Side-chain changes in a minibinder against a MerR-type protein

The target was the HTH merR-type domain-containing protein from Bdellovibrio bacteriovorus.

Target sequence: MLIGQLSKETGISRDTLRFYEKEGLIRSSLRENGYRDYSSAVVEELKLIQLAKTLGFSLKEIKSLKVALLKGELSREKVRLQLEKKLLWIEQQSQGLKMMKKLILEKLNNCDSPIC

Starting minibinder: SLREREEEARREAEEAKEEVERLKRSGASRSVVALAVVFAIFLLSRLVELEQELEEEEERRRQ

Predicted complex (target, then binder):
């Protein structure tokens, strides 16, 4: 498919798609007429990239893990461990934020004191 | 062969995509879903590379 159809199917702007290709996140092949052709696998790849971003991964992190796996520098098990470690860190930050929210709410509820 | 490798990569990518959907539907934790997603991205990237290599190999054989 051409970039216009890829943009329509993914909801990603053509400029962003060109940026992703320039950064090596997606690949195309060159058609005989000089236009870039994108396989249906690229559509699915982009949908999963968007999902990973909603889970808290940056584009840079996704690219770094993808490149390391393609070069064989990381095993499937090592990628799993790194992802589990990052998600544990995210969960710990979330719990800290929940605690801070609770403490702030407690201070607001106790603001009947003349020293507020 | 390159074609056999492409067919296996395609099968693996389809299985990875299905696993993501199964995990999402079952309410799996965010960490489990994230692992499946990143791995599916990797497999899809490998499939795209193999598709392009196969196209290049077939083009050379026509010359």

Every structure and binding outcome here was predicted by computation, and none was measured.

The first candidate made the change R46E in the starting design, which served as the parent, and left the parent by far the better predicted binder. Binder R46, on helix 2, had only grazed target L70, and the glutamate version could not be placed reliably on the target. So slight a contact explained little, which suggested that the charge reversal was to blame.

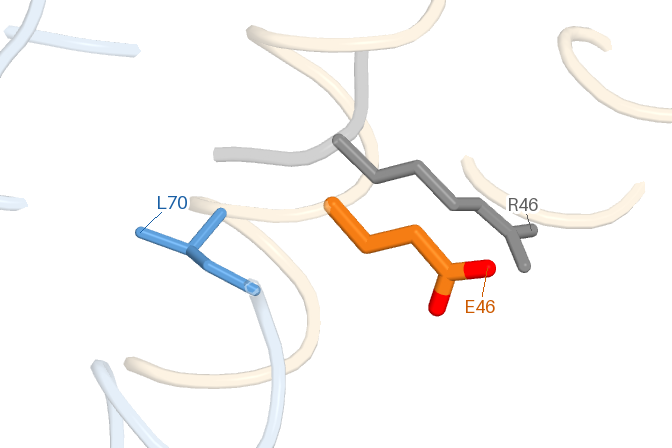
R46E beside target L70, with the old side chain in gray, the new one in orange and target residues in blue. Dashes in these pictures mark polar contacts in a single prediction; the text counts only contacts that most of the models share.

In this binder, S45N sharply reduced predicted binding. Binder S45 had hydrogen-bonded to target E45 and K66 while resting against K66, whereas asparagine gave no dependable complex. The larger amide may not have fitted where a small hydroxyl could reach both partners.

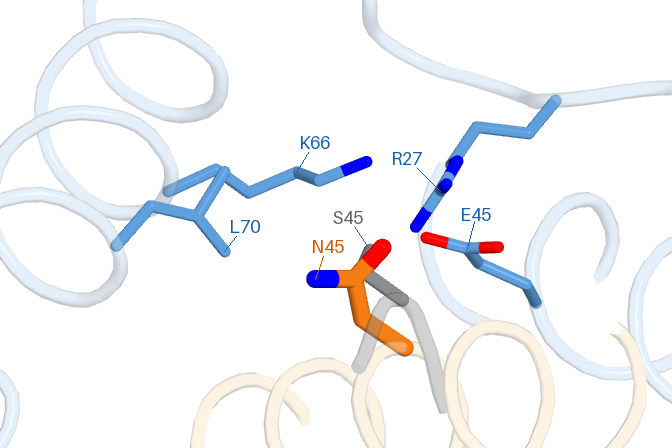
S45N among target R27, E45, K66 and L70.

When V20F and K24S were made together, modelled recognition of the target deteriorated badly. From helix 1, binder V20 had lightly brushed target L48 and L51, and binder K24 had just reached L51. The candidate's position on the target was uncertain, and any effect of the bulky ring could not be separated from the loss of the lysine.

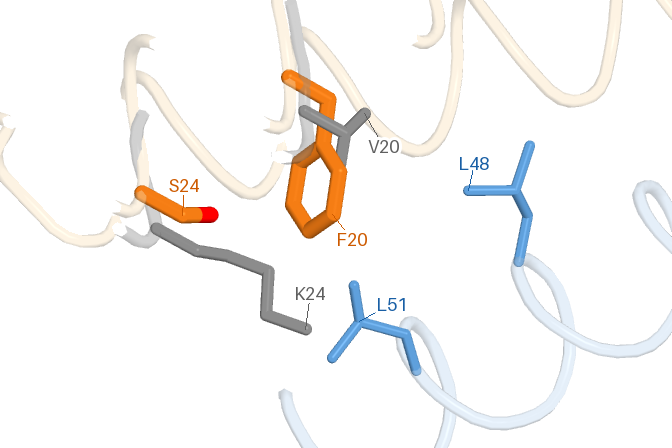
V20F and K24S near target L48 and L51.

The next candidate paired V20Y with I41L, and the computed verdict was a large loss. Binder I41 had sat against target L48 and I49, a natural hydrophobic match, with binder V20 at the edge of that patch. No trustworthy complex emerged. Either the aromatic ring or leucine's different branching could have spoiled the fit.

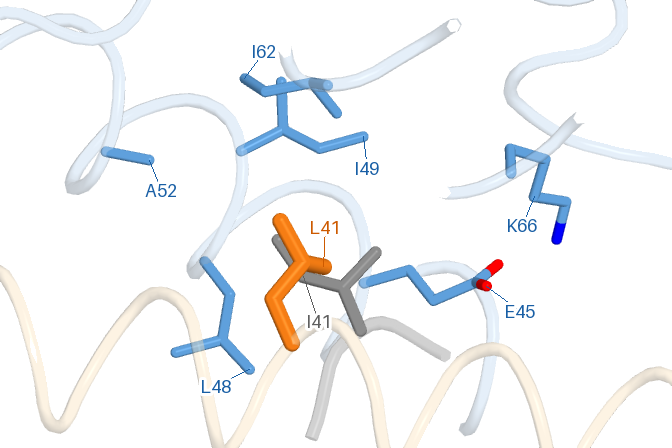
I41L with target E45, L48, I49, A52, I62 and K66.

After K17A and I41L, the binder was predicted to hold the target far more loosely than the parent did. Binder K17 had lain against target E44, an attractive pairing of charges that alanine could not offer, and the candidate found no convincing placement. Two losses now shared I41L, casting suspicion on its fit at target L48 and I49, but neither isolated it.

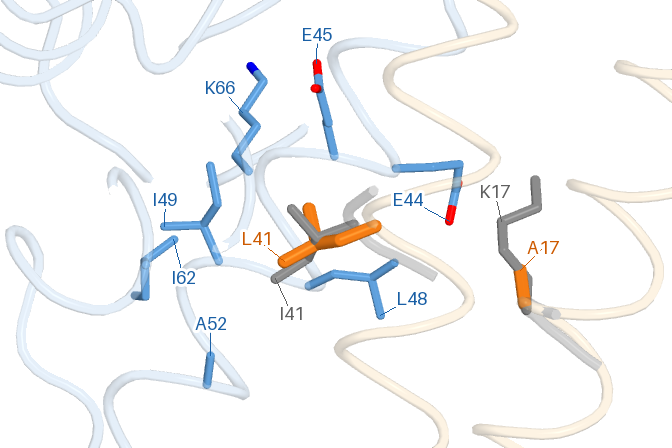
I41L and K17A with target residues including E44, L48, I49 and K66.

With L35Y, the parent was roughly matched as a predicted binder and was kept. Binder L35 had contacted target R80 and L83; tyrosine retained both and also reached target E84. The site seemed to have room for a ring without rewarding the extra contact.

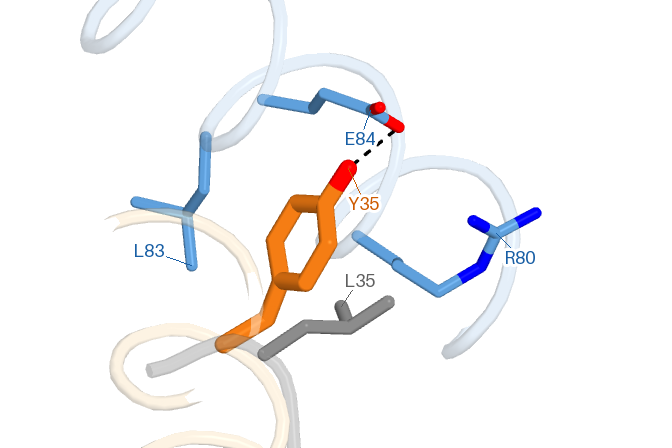
L35Y alongside target R80, L83 and E84.

E51K greatly reduced computed binding. Binder E51 had formed a hydrogen bond with target S39, and the lysine variant yielded no reliable arrangement. A carboxylate can accept a hydrogen bond from serine while a charged lysine cannot, so the lost acceptor or the reversed charge may have been responsible.

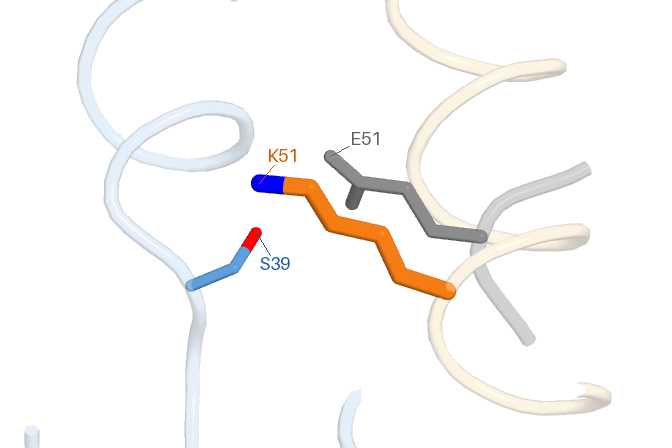
E51K next to target S39.

Once V20I and S45I were made, predicted recognition deteriorated steeply. Binder V20 had been marginal at target L48 and L51, whereas binder S45 had hydrogen-bonded to target E45 and K66. Isoleucine has no polar group for that job, making S45I the likelier cause, though the paired changes and an unresolved complex left this unproven.

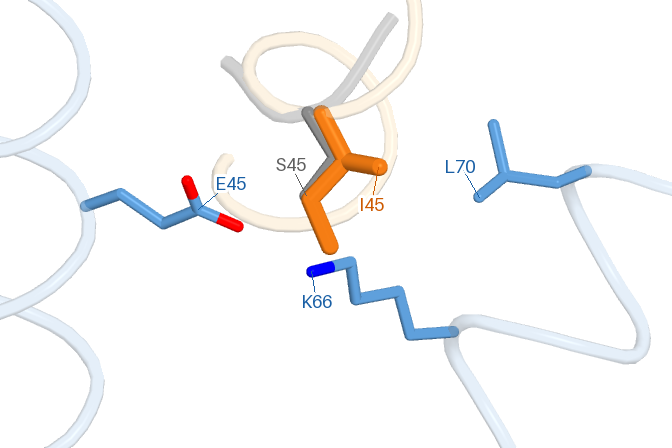
S45I overlaid on the parent's pose, with target E45, K66 and L70.

The modelled verdict on V48W was a heavy loss. Binder V48 had nestled against target A41 and V42, one compact hydrophobic residue meeting two others. Tryptophan was probably too large for that close approach, although there was no dependable structure in which to confirm crowding.

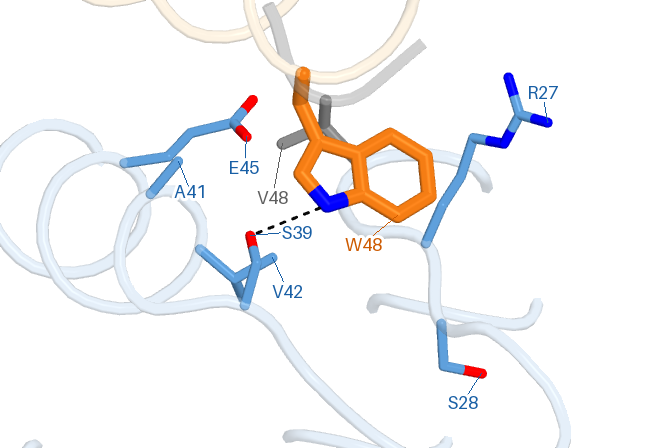
V48W amid target R27, S28, S39, A41, V42 and E45.

After R46K, the binder was expected to hold on about as tightly as the parent, so the change was not kept. The arginine's faint touch on target L70 gave way to a lysine with no consistent target contact. Set beside R46E, this suggested that charge mattered more at binder position 46 than the contact did.

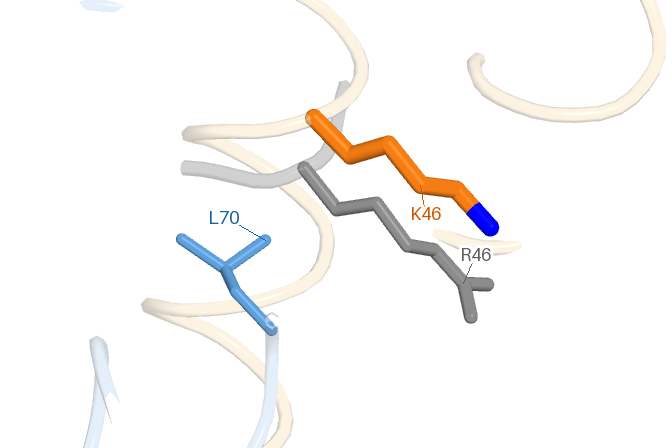
R46K near target L70.

Combining V38D with L44I left the parent much the stronger binder in the prediction. Binder V38 had met target L83, and binder L44 had covered target A41, E44 and E45. The candidate could not be positioned with confidence. Burying a carboxylate beside a leucine was plausibly costly, but the new branching at position 44 could also have contributed.

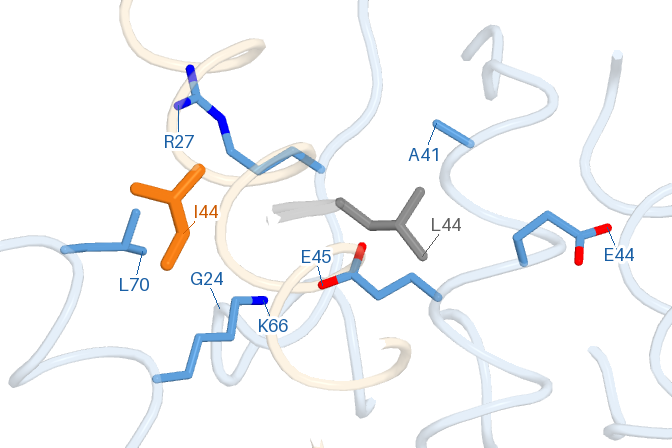
L44I superimposed on the parent's pose, with target residues including A41, E44 and E45.

Together, L35D and E51S cut predicted binding severely. The first put a short acid where binder L35 had met target R80 and L83, and the second shortened the side chain that had hydrogen-bonded to target S39. With no credible complex to inspect, the loss could not be assigned to either.

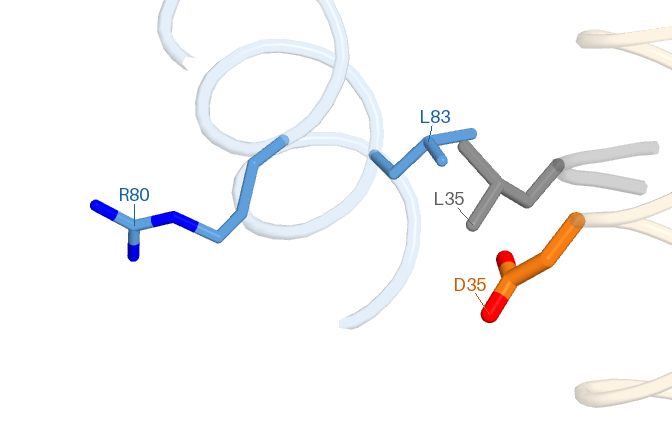
L35D beside target R80 and L83.

When L35S and F42D were made, computed recognition continued essentially unaltered, and the parent stayed. Binder S35 kept target R80 but lost L83, and binder D42 kept target L69 but lost L70. Binder E49 also left target L70, while binder R46 gained a hydrogen bond to the backbone of target L69. That bond may have offset some of the lost hydrophobic contact.

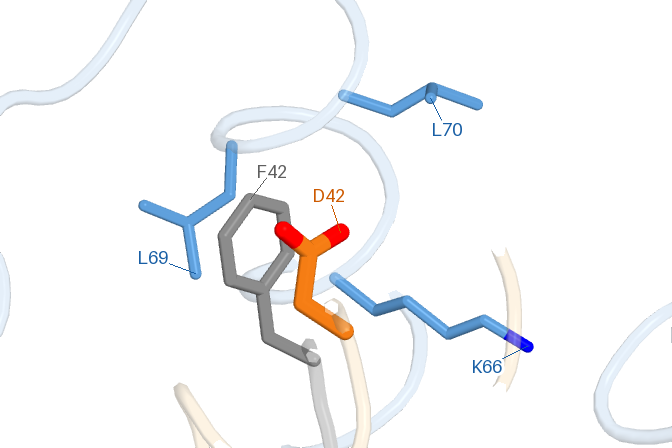
F42D with target K66, L69 and L70.

For R30M, the predicted verdict was a large loss. Binder R30 had leaned on target L55, and the methionine variant had no well-defined place on the target. Methionine would ordinarily suit a leucine neighbour, so the contacts did not explain the result.

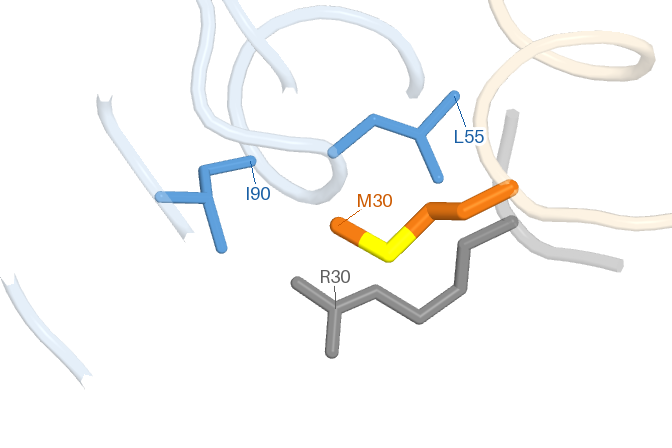
R30M near target L55 and I90.

After V38I, the binder was predicted to hold the target far more tightly, and this candidate became the parent. Valine had contacted only target L83, whereas isoleucine also reached target I62 and L65. Its extra carbon appeared to fill a hydrophobic hollow while preserving valine's branching near the backbone. Elsewhere, binder K24 settled against target L51 and binder I41 against target K66. Binder R30, S31 and E49 lost their packing with target L55, L87 and L70, respectively.

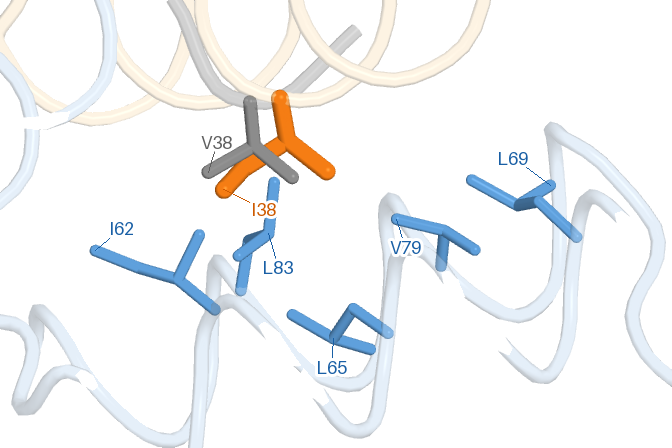
V38I among target I62, L65, L69, V79 and L83.

Adding L35A and F42R left the new parent by far the better modelled binder. Binder L35 had spanned target V79, R80 and L83, but alanine merely skimmed L83. Binder R42 preserved the phenylalanine's contacts with target L69 and L70, and binder L44 picked up target L48. Since L35S with F42D had been tolerated in the earlier parent, a smaller residue at 35 was not a sufficient explanation; a positive charge near target K66 may also have mattered.

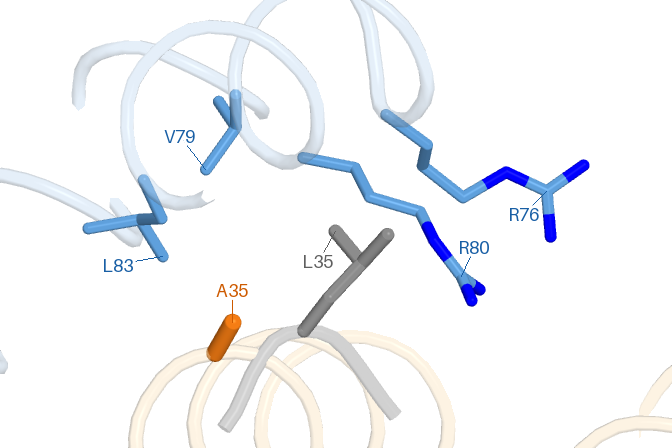
L35A with target R76, V79, R80 and L83.

R30E with L44F boosted predicted binding, and both were carried into the parent alongside V38I. Binder F44 kept the leucine's contacts with target A41, E44 and E45 and extended to L48. Binder R30 had hydrogen-bonded to the backbone of target L55, while E30 only brushed target L87. Binder L35 gained target R76, and binder A40 replaced binder V20 against target L48. The ring's wider coverage was a plausible source of the gain, but neither change was tested alone.

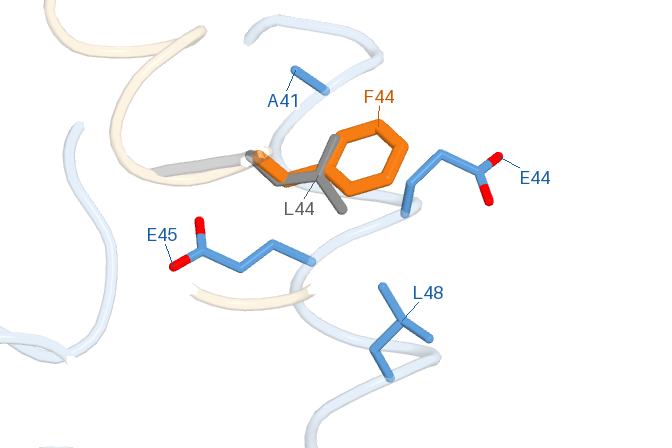
L44F against target A41, E44, E45 and L48.

With S31P and V48I in place, modelled recognition stayed much the same, and neither was retained. Binder S31 had hovered near target L83 and L87, and proline rested more firmly on L87. Binder I48 added target E45 to the valine's A41 and V42. Lost packing of binder R46 with target L70, and of binder E49 with target R27, may have cancelled these additions.

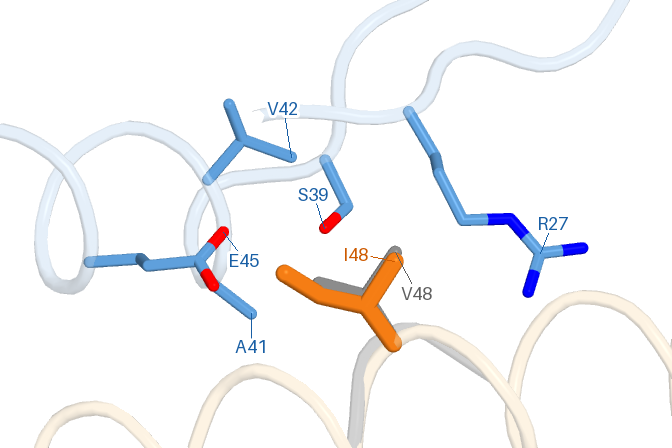
V48I surrounded by target R27, S39, A41, V42 and E45.

The computed verdict on I38L with F44W was a steep loss. Binder L38 met target F57 and L83 instead of the isoleucine's L65, while binder W44 reached the same target residues as phenylalanine. Binder K24, L35 and R46 lost their contacts with target L51, R76 and L70, respectively. These scattered losses suggested that the altered branching, the larger ring or both had shifted the binder.

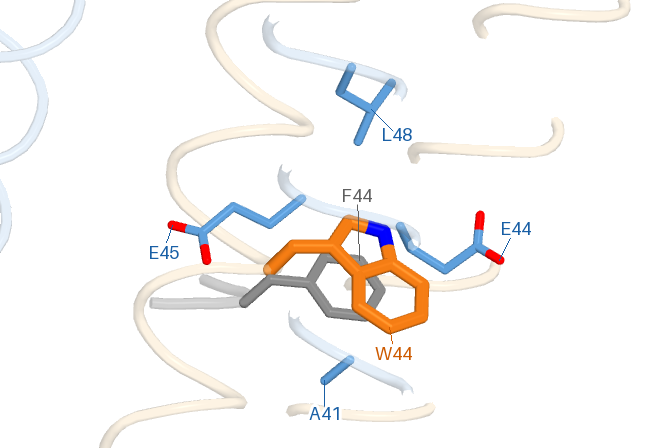
F44W with target A41, E44, E45 and L48.

The best design overall carried R30E, V38I and L44F. It was predicted to bind far better than the starting design, with a confidently modelled interface.

Final sequence: SLREREEEARREAEEAKEEVERLKRSGASESVVALAVIFAIFLFSRLVELEQELEEEEERRRQ

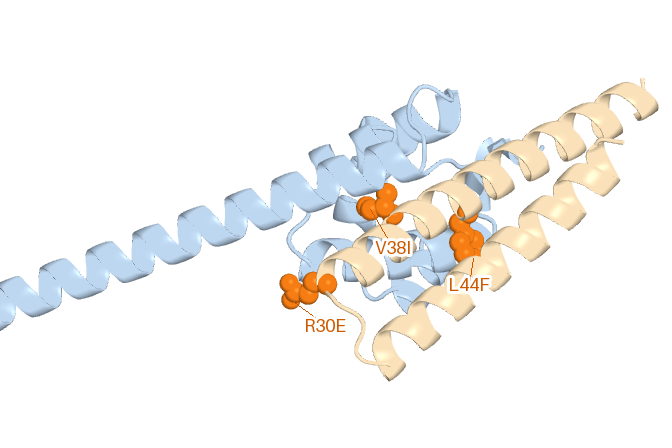
The whole final complex, with the target in pale blue, the binder in pale orange and the side chains from R30E, V38I and L44F as orange spheres.

The predictions favored a closely fitted hydrophobic face on binder helix 2. The clearest preference was for isoleucine at binder position 38, facing target L65. Around it, binder V37 lay on target L48, L51 and A52, and binder I41 on target L48, I49 and K66. Phenylalanine at binder position 44, gained together with R30E, spanned target A41, E44, E45 and L48. Valine or isoleucine suited binder position 48 against target A41 and V42, and leucine or tyrosine suited position 35 against target R80 and L83.

Among polar residues, the predictions favored keeping the small binder S45 beside target K66, binder E51 as a hydrogen-bond partner for target S39, and a positive charge at binder position 46. The final model also had salt bridges from binder K17 to target E44 and from binder E49 to target R27, plus hydrogen bonds from binder Q52 to target R27 and the S28 backbone, though none was probed separately.

The single changes to avoid were charge reversals at binder positions 46 and 51, asparagine at 45, tryptophan at 48 and methionine at 30. Aromatics at 20, aspartate or alanine at 35, aspartate or leucine at 38, leucine at 41, arginine at 42 and tryptophan at 44 appeared only in losing pairs, so the predictions counted against them less firmly.